# Designing a nanobody against a TubC N-terminal docking domain-containing protein

The target is a TubC N-terminal docking domain-containing protein from unclassified Autographiviridae.

Target sequence, possibly one domain of the protein: MITQKDLFARVQALGLTIRKTEGGDYRIAYPFPPGGPLPMRHALKIKERIEAMAAYTDDRDDAYGTAIHMSKPAAVAAAHKALLAAG

Starting nanobody, numbered sequentially along the chain: EVQLVESGGGVVQPGGSLRLSCVASRITFSIFSVAWYRQTPGNQRDWLATIYSDGYTYYADSVKGRFTVSRDNAKNTVYLQMNSLRPEDTALYYCRDKRGRYWGQGTLVTVSS

This is the structural model for those sequences.
Amino acid sequence: MITQKDLFARVQALGLTIRKTEGGDYRIAYPFPPGGPLPMRHALKIKERIEAMAAYTDDRDDAYGTAIHMSKPAAVAAAHKALLAAG
Amino acid sequence: EVQLVESGGGVVQPGGSLRLSCVASRITFSIFSVAWYRQTPGNQRDWLATIYSDGYTYYADSVKGRFTVSRDNAKNTVYLQMNSLRPEDTALYYCRDKRGRYWGQGTLVTVSS
């Protein structure tokens, strides 16, 4: 079984964020888009969309497999489209 | 979020098979990603398998080769086919939307002679 340290490193290397929630789940999500400061309303809308695409699991192997799936080109393209659809 | 309901549990003998169902409690258009878990009293839930909206699947080592996840998108249903069941597979089984944080009531599988 992958260690938590190795899991976090691998998920971050895939370009995703990961944290352990207080409920015991790992949360895997797309990062906030790069760029300068945004108006608060736009930033909140982007955060809502990131949360809508976030995945939760309490298993490290499932978390890593989830991150691999979320990092596939088709999944990344769909996520970018969803984040840009704020317009 | 999609609310999922598990069904199909029951009592079977060792070596037997069961198929569990995971269905949306309300009709949804979207295809969803689902993970199956099980839990025995006093223990953490164990992840078993995941199927993504695009049909990609993967399995915990403990069930690989014995359990198969599939989906029927027309019915908004995900299935867990469990073969070669063993007494240690006795548990409460849950399906969970990968985007949600809530758990349902589960469906009980008992494997006993």

Every structure and binding outcome here comes from computation rather than experiment.

## The CDR2 edge and the CDR3 backbone pairing

Q: What is the predicted effect on binding of D54F, in the nanobody's CDR2?

A: Negative, and strongly so. In the starting design, Asp54 hydrogen-bonds to the target's His69 and rests against it. With phenylalanine there, the mutant has no reliable modelled pose. A bulky, nonpolar ring cannot make that hydrogen bond, which may explain the decline.

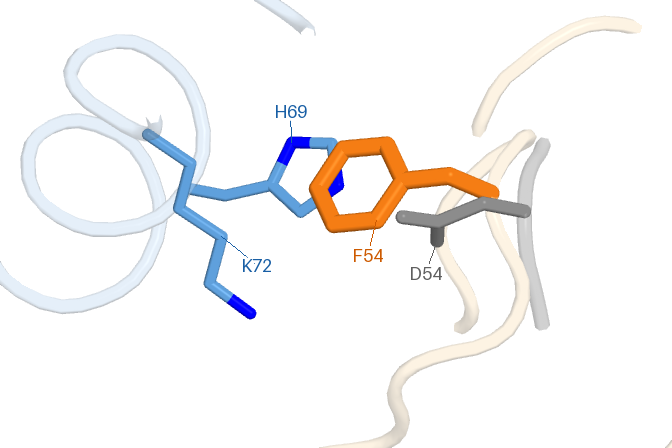
D54F laid onto the earlier design's pose, with the old side chain in gray, the new one in orange, and the target's His69 and Lys72 in blue. In every panel, a dashed line is a polar contact in that particular model; some don't hold up in repeat predictions, and the text doesn't count them.

Q: If K98Q were adopted in CDR3, would it be worth keeping for binding purposes?

A: Yes, predicted binding improves, and K98Q is carried forward. Lys98 pairs its backbone with that of target Tyr56, forms a salt bridge with target Asp62, and both hydrogen-bonds to and lies against target Thr66. Gln98 keeps the backbone pairing and hydrogen-bonds to Asp62 and Thr66. A neutral amide may be easier to bury here than a charge.

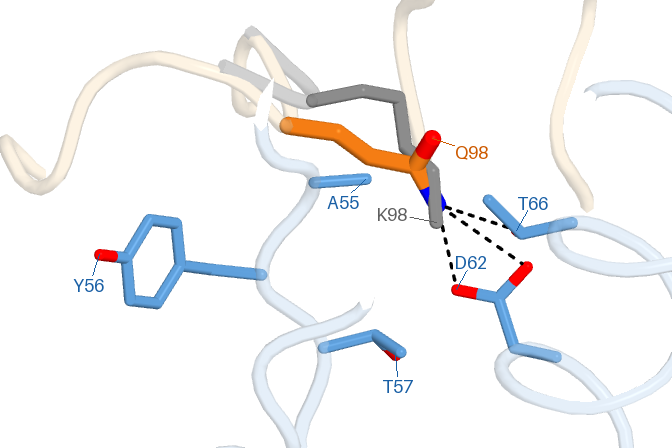
K98Q beside target Ala55, Tyr56, Thr57, Asp62 and Thr66.

Q: Assume Q98Y is introduced at the same position. Is binding predicted to drop?

A: Yes, steeply, so Gln98 stays. Tyrosine removes the amide that bonds to target Asp62 and Thr66, and the mutant cannot be placed on the target with confidence. Its rigid ring probably fits poorly where the two backbones come together.

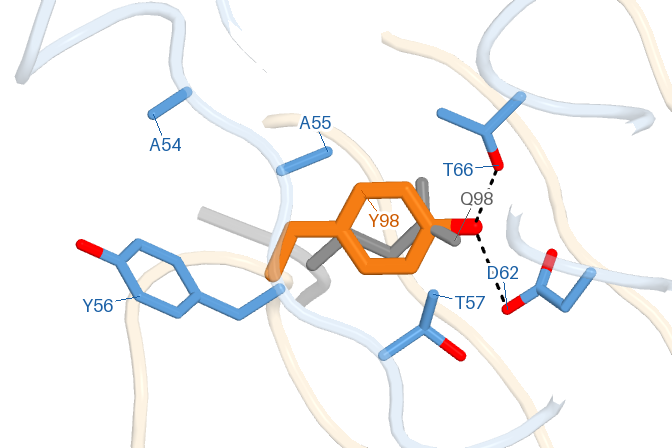
Q98Y with target Ala54 to Thr57, Asp62 and Thr66.

## CDR1 and CDR3 along the target's strand

Q: Is the CDR1 mutant S33L predicted to bind less well than the best design so far?

A: No, it is predicted to bind better, and Leu33 is kept. Ser33 has no lasting contact with the target, whereas leucine just reaches Ala55 on the target's strand. Elsewhere, binder Arg96 gains a hydrogen bond to the backbone of target Tyr56, and binder Gln98 loses its bond to target Thr66. The gain may reflect the light nonpolar contact, an adjustment in CDR3, or both.

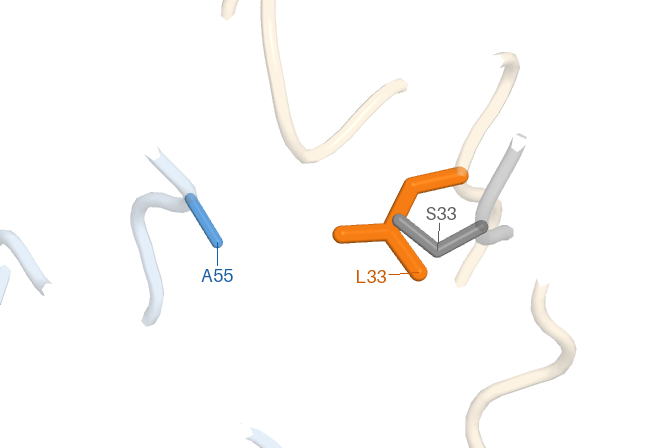
S33L next to target Ala55.

Q: What is the predicted effect of making Q98I and R101L together in CDR3?

A: Negative, by a wide margin. In the best design so far, Gln98 bonds to target Asp62 and the backbone of target Tyr56, while Arg101 lies against that tyrosine. The mutant yields no dependable pose. Purely hydrocarbon side chains may suit this partly polar surface badly, but neither substitution can be blamed alone.

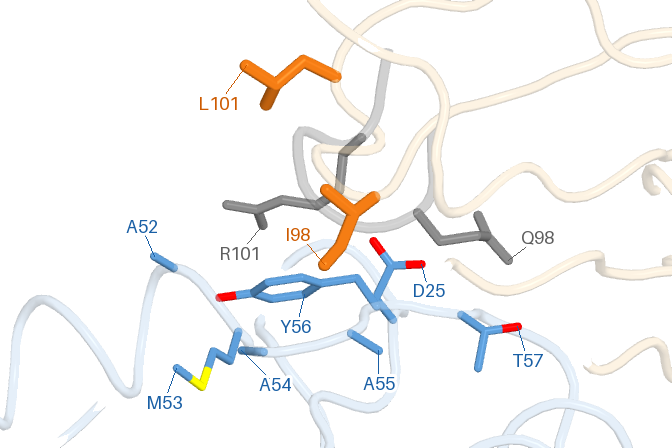
Q98I and R101L laid onto the earlier pose, with target Asp25 and Ala52 to Thr57.

## The helix face and the neighboring loops

Q: If Y56R and Y58D were adopted in CDR2, would they be worth keeping?

A: No, predicted binding declines sharply. The binder's Tyr56 brushes target His69 and Lys72, and its Tyr58 covers target Gly65. Glycine leaves an open patch on a helix that a ring can lie across. The mutant, which has no trustworthy pose, gives up these rings and may also bring a negative charge near target Asp61 and Asp62.

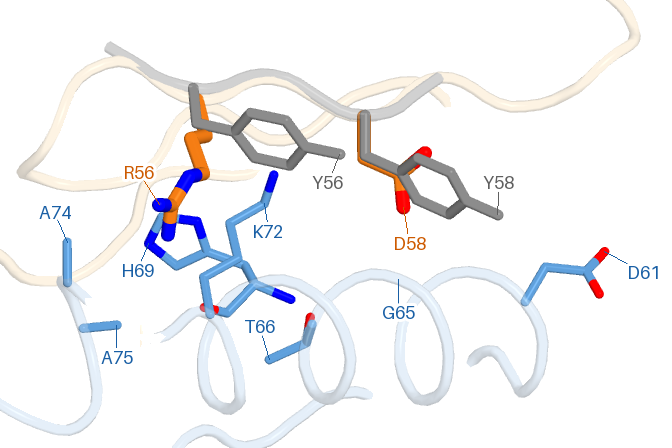
Y56R and Y58D laid onto the earlier pose, with target Asp61, Gly65, His69 and Lys72.

Q: Assume I31F in CDR1 and D54Y in CDR2 are introduced together. Is binding predicted to drop?

A: Yes, a large drop is predicted, and no convincing complex emerges. Ile31 makes no steady contact, and Asp54 only grazes target His69 at this stage, so lost contacts explain little. The result resembles that of D54F, suggesting that a ring is unwelcome at binder position 54, although Phe31 could contribute.

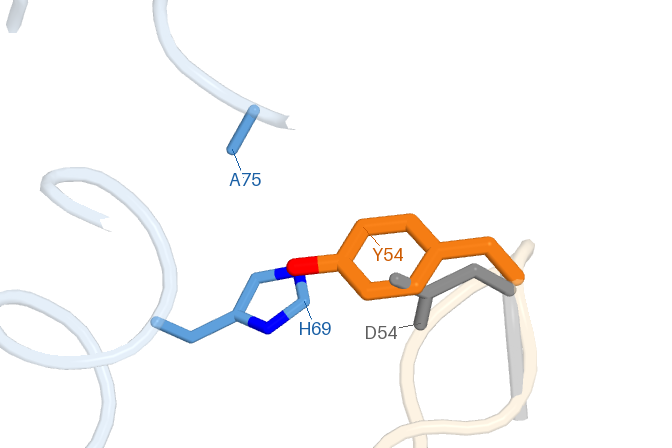
D54Y laid onto the earlier pose, near target His69 and Ala75.

Q: Is the CDR2 mutant Y52L expected to bind less well than the best design so far?

A: Yes, far less well in the prediction. Tyr52 lies against Thr66 and His69 on the target's helix and hydrogen-bonds to the side chain and backbone of Thr66. With leucine, the binding pose becomes uncertain. A shorter, branched side chain probably cannot cover the helix as a broad aromatic ring does.

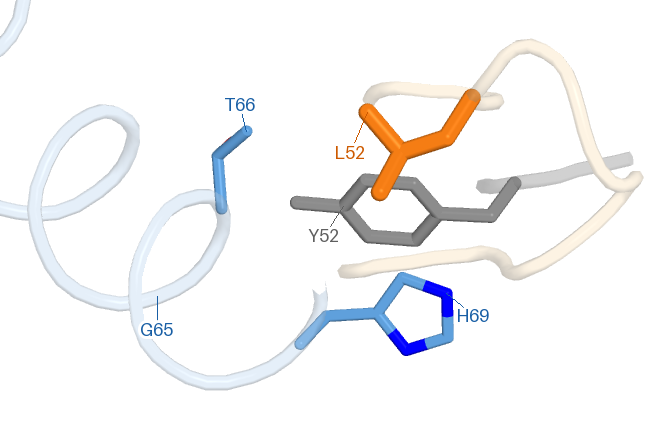
Y52L facing target Gly65, Thr66 and His69.

Q: What is the predicted effect of combining L33F in CDR1 with R96N in CDR3?

A: Strongly negative. Leu33 lightly touches target Ala55, while Arg96 forms a salt bridge with target Asp25 and bonds to the backbone of target Tyr56. The mutant has no reliable placement. Asparagine lacks arginine's reach and charge, and phenylalanine may crowd the strand, but their effects cannot be separated here.

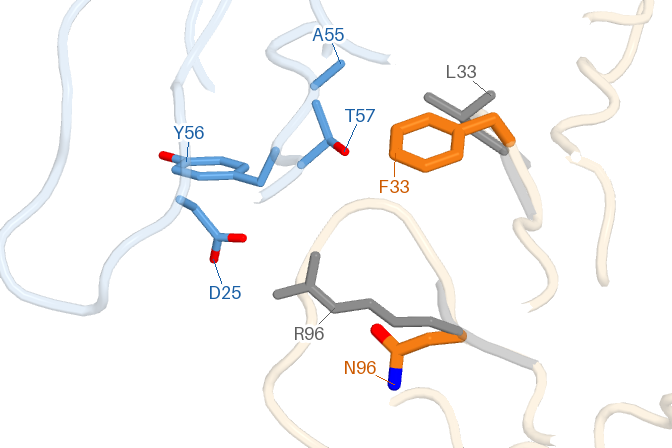
L33F and R96N laid onto the earlier pose, with target Asp25 and Ala55 to Thr57.

Q: If F32L in CDR1 and Y58H in CDR2 were adopted, would they be worth keeping?

A: Yes, modelled binding improves, and both join K98Q and S33L. His58 still covers target Gly65, as tyrosine does, and adds a hydrogen bond to target Asp62. Binder Asp54 regains its bond to target His69, while binder Arg99 eases away from target Met53. Neither residue at position 32 contacts the target steadily. A compact ring that donates a hydrogen bond is a plausible source of the gain, though Y58H is not tested alone.

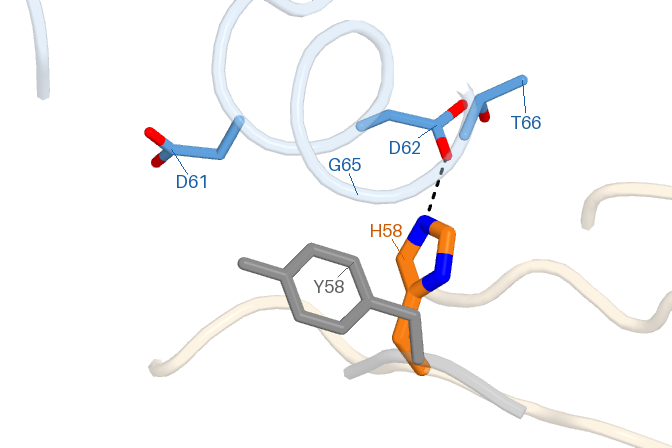
Y58H with target Asp61, Asp62, Gly65 and Thr66.

Q: Assume D54N is introduced in CDR2. Is binding predicted to drop?

A: Yes, it is predicted to fall a long way. Asp54 hydrogen-bonds to target His69, and although asparagine is nearly the same size, the mutant has no credible pose. Bulk therefore cannot be the whole story at this position. Phenylalanine, tyrosine and asparagine all remove the negative charge, which may be valuable near target His69 and Lys72.

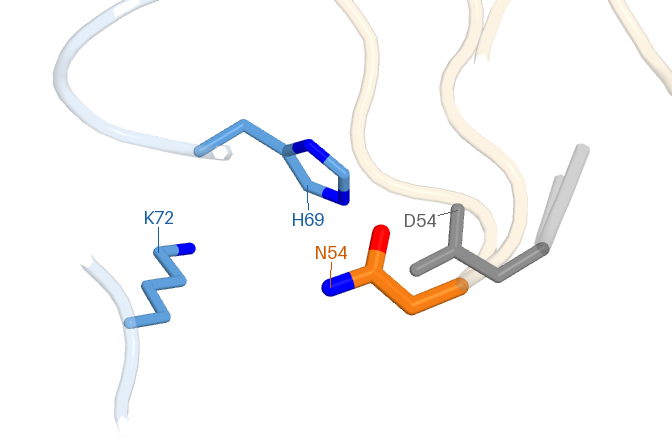
D54N near target His69 and Lys72.

## Around the target's Met53 and Met70

Q: Is the CDR3 mutant R99W predicted to bind less well than the best design so far?

A: Yes, less well, so Arg99 stays. Arginine skims target Ala52, Met53, Ala54 and Tyr56, whereas tryptophan rests on Ala52 and bonds to the backbone of target Glu51.

Its neighbors shift too. Binder Leu32 meets target Met53, and the nanobody's framework Tyr37 switches its hydrogen bond from target Asp58 to Thr57. Binder Gln98 trades target Asp62 for the Ala52 backbone, and binder Arg96 loses its bond to the target's Tyr56 backbone. The new contacts apparently do not repay the disturbance to CDR3.

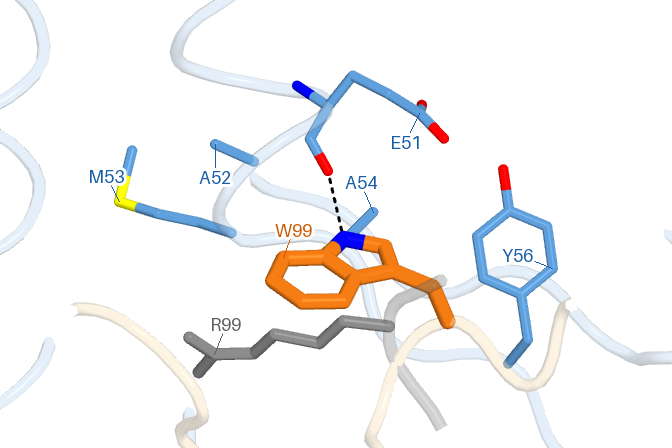
R99W with target Glu51 to Ala54 and Tyr56.

Q: What is the predicted effect of I31L in CDR1 together with Y52W in CDR2?

A: Positive, and this mutant becomes the best design so far. Trp52 gives up tyrosine's hydrogen bonds to target Thr66 but still lies against Thr66 and His69, and it extends to target Met70. Binder Arg99 also gains hydrogen bonds to the backbone of target Met53 and Ala54. Position 31 has no steady contact before or after, though its contribution cannot be excluded. Taken with Y52L, this suggests that aromatic coverage matters more than the hydroxyl at position 52.

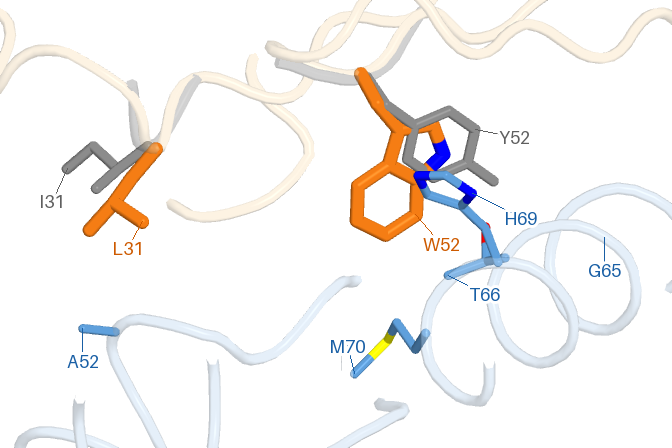
Y52W and I31L with target Ala52, Gly65, Thr66, His69 and Met70.

## CDR3 beside the target's Tyr56 and Asp25

Q: If Q98H and R99W were adopted together, would they be worth keeping?

A: No, predicted binding declines greatly. His98 keeps the backbone pairing with target Tyr56 and bonds to the backbone of target Ala52, but it loses glutamine's side-chain bonds to target Asp62 and the Tyr56 backbone. Trp99 again reaches target Glu51 and Ala52, replacing arginine's hold on target Met53 and Ala54. R99W is already unfavorable alone in the earlier design, so histidine's share of the loss is uncertain.

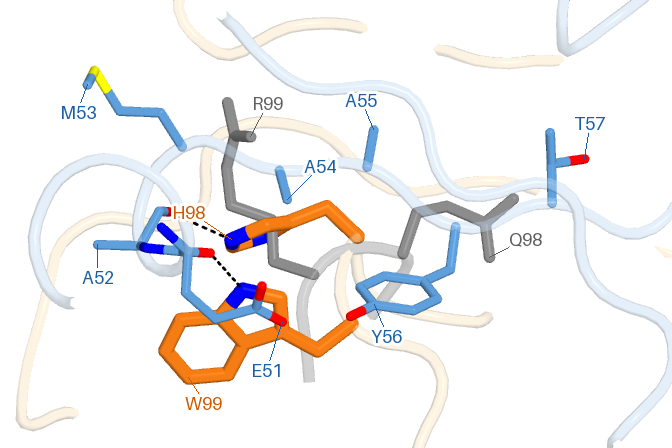
Q98H and R99W along target Glu51 to Thr57.

Q: Assume R101Y is introduced in CDR3. Is binding predicted to drop?

A: Yes, and heavily. Like Arg101, Tyr101 lies against target Tyr56. It even adds a hydrogen bond to target Asp25, while binder Tyr37 gains contact with target Asp58. These contacts do not explain the result. Losing a positive charge near Asp25 is one possible cause.

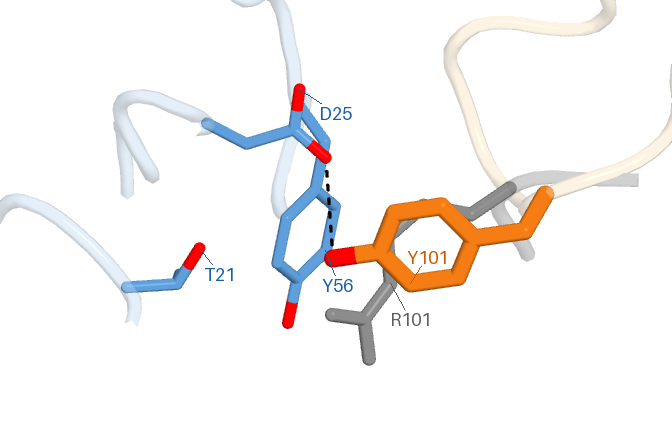
R101Y with target Thr21, Asp25 and Tyr56.

Q: Is the CDR3 mutant R96M expected to bind less well than the best design so far?

A: Yes, its computed binding is much weaker, and Arg96 is retained. The salt bridge with target Asp25 disappears, and methionine makes only glancing contact with target Tyr56. Binder Tyr37 picks up a hydrogen bond to target Thr57 and contact with Asp58, without making up the difference. Since methionine is also long and flexible, the charged tip is probably what counts.

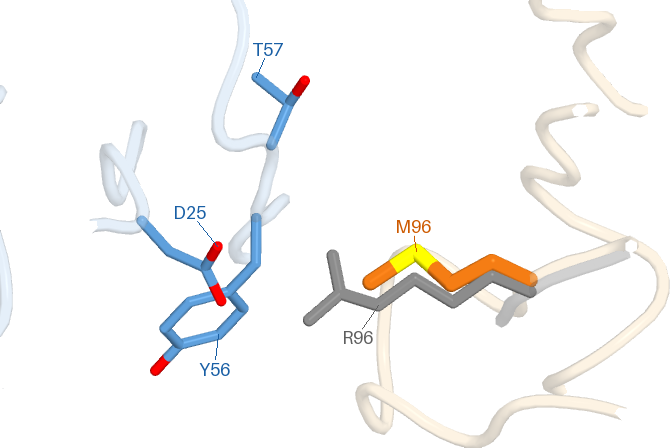
R96M with target Asp25, Tyr56 and Thr57.

## The whole interface

The best design overall carries I31L, F32L, S33L, Y52W, Y58H and K98Q. It is predicted to bind far better than the starting nanobody, and its interface is modelled with confidence.

Final sequence: EVQLVESGGGVVQPGGSLRLSCVASRITFSLLLVAWYRQTPGNQRDWLATIWSDGYTHYADSVKGRFTVSRDNAKNTVYLQMNSLRPEDTALYYCRDQRGRYWGQGTLVTVSS

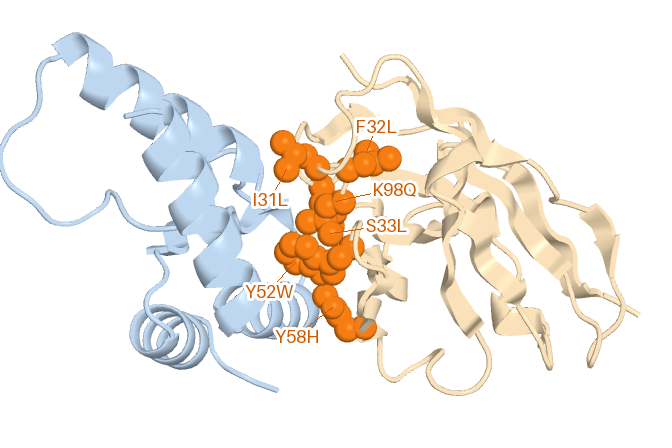
The final complex, with the target in pale blue, the binder in pale orange, and side chains that differ from the start as orange spheres.

Along the target's helix, the predictions favor rings supported by polar contacts. Binder position 52 suits a broad aromatic such as tryptophan, spanning target Thr66, His69 and Met70. Binder Tyr56 and a negatively charged Asp54 also meet His69. Binder His58 covers target Gly65 and joins the nanobody's Trp47, Thr50 and Gln98 in hydrogen-bonding to target Asp62.

Along the target's strands, they favor a slim, neutral amide at binder position 98, leucine at 33 against target Ala55, and arginines at 96, 99 and 101. These arginines respectively engage target Asp25, the backbone of Met53 and Ala54, and Tyr56.

The predictions argue against removing the charge at binder position 54, shrinking 52 to leucine, placing rings at 98, or replacing those CDR3 arginines with the uncharged side chains tried here, even when new contacts appear.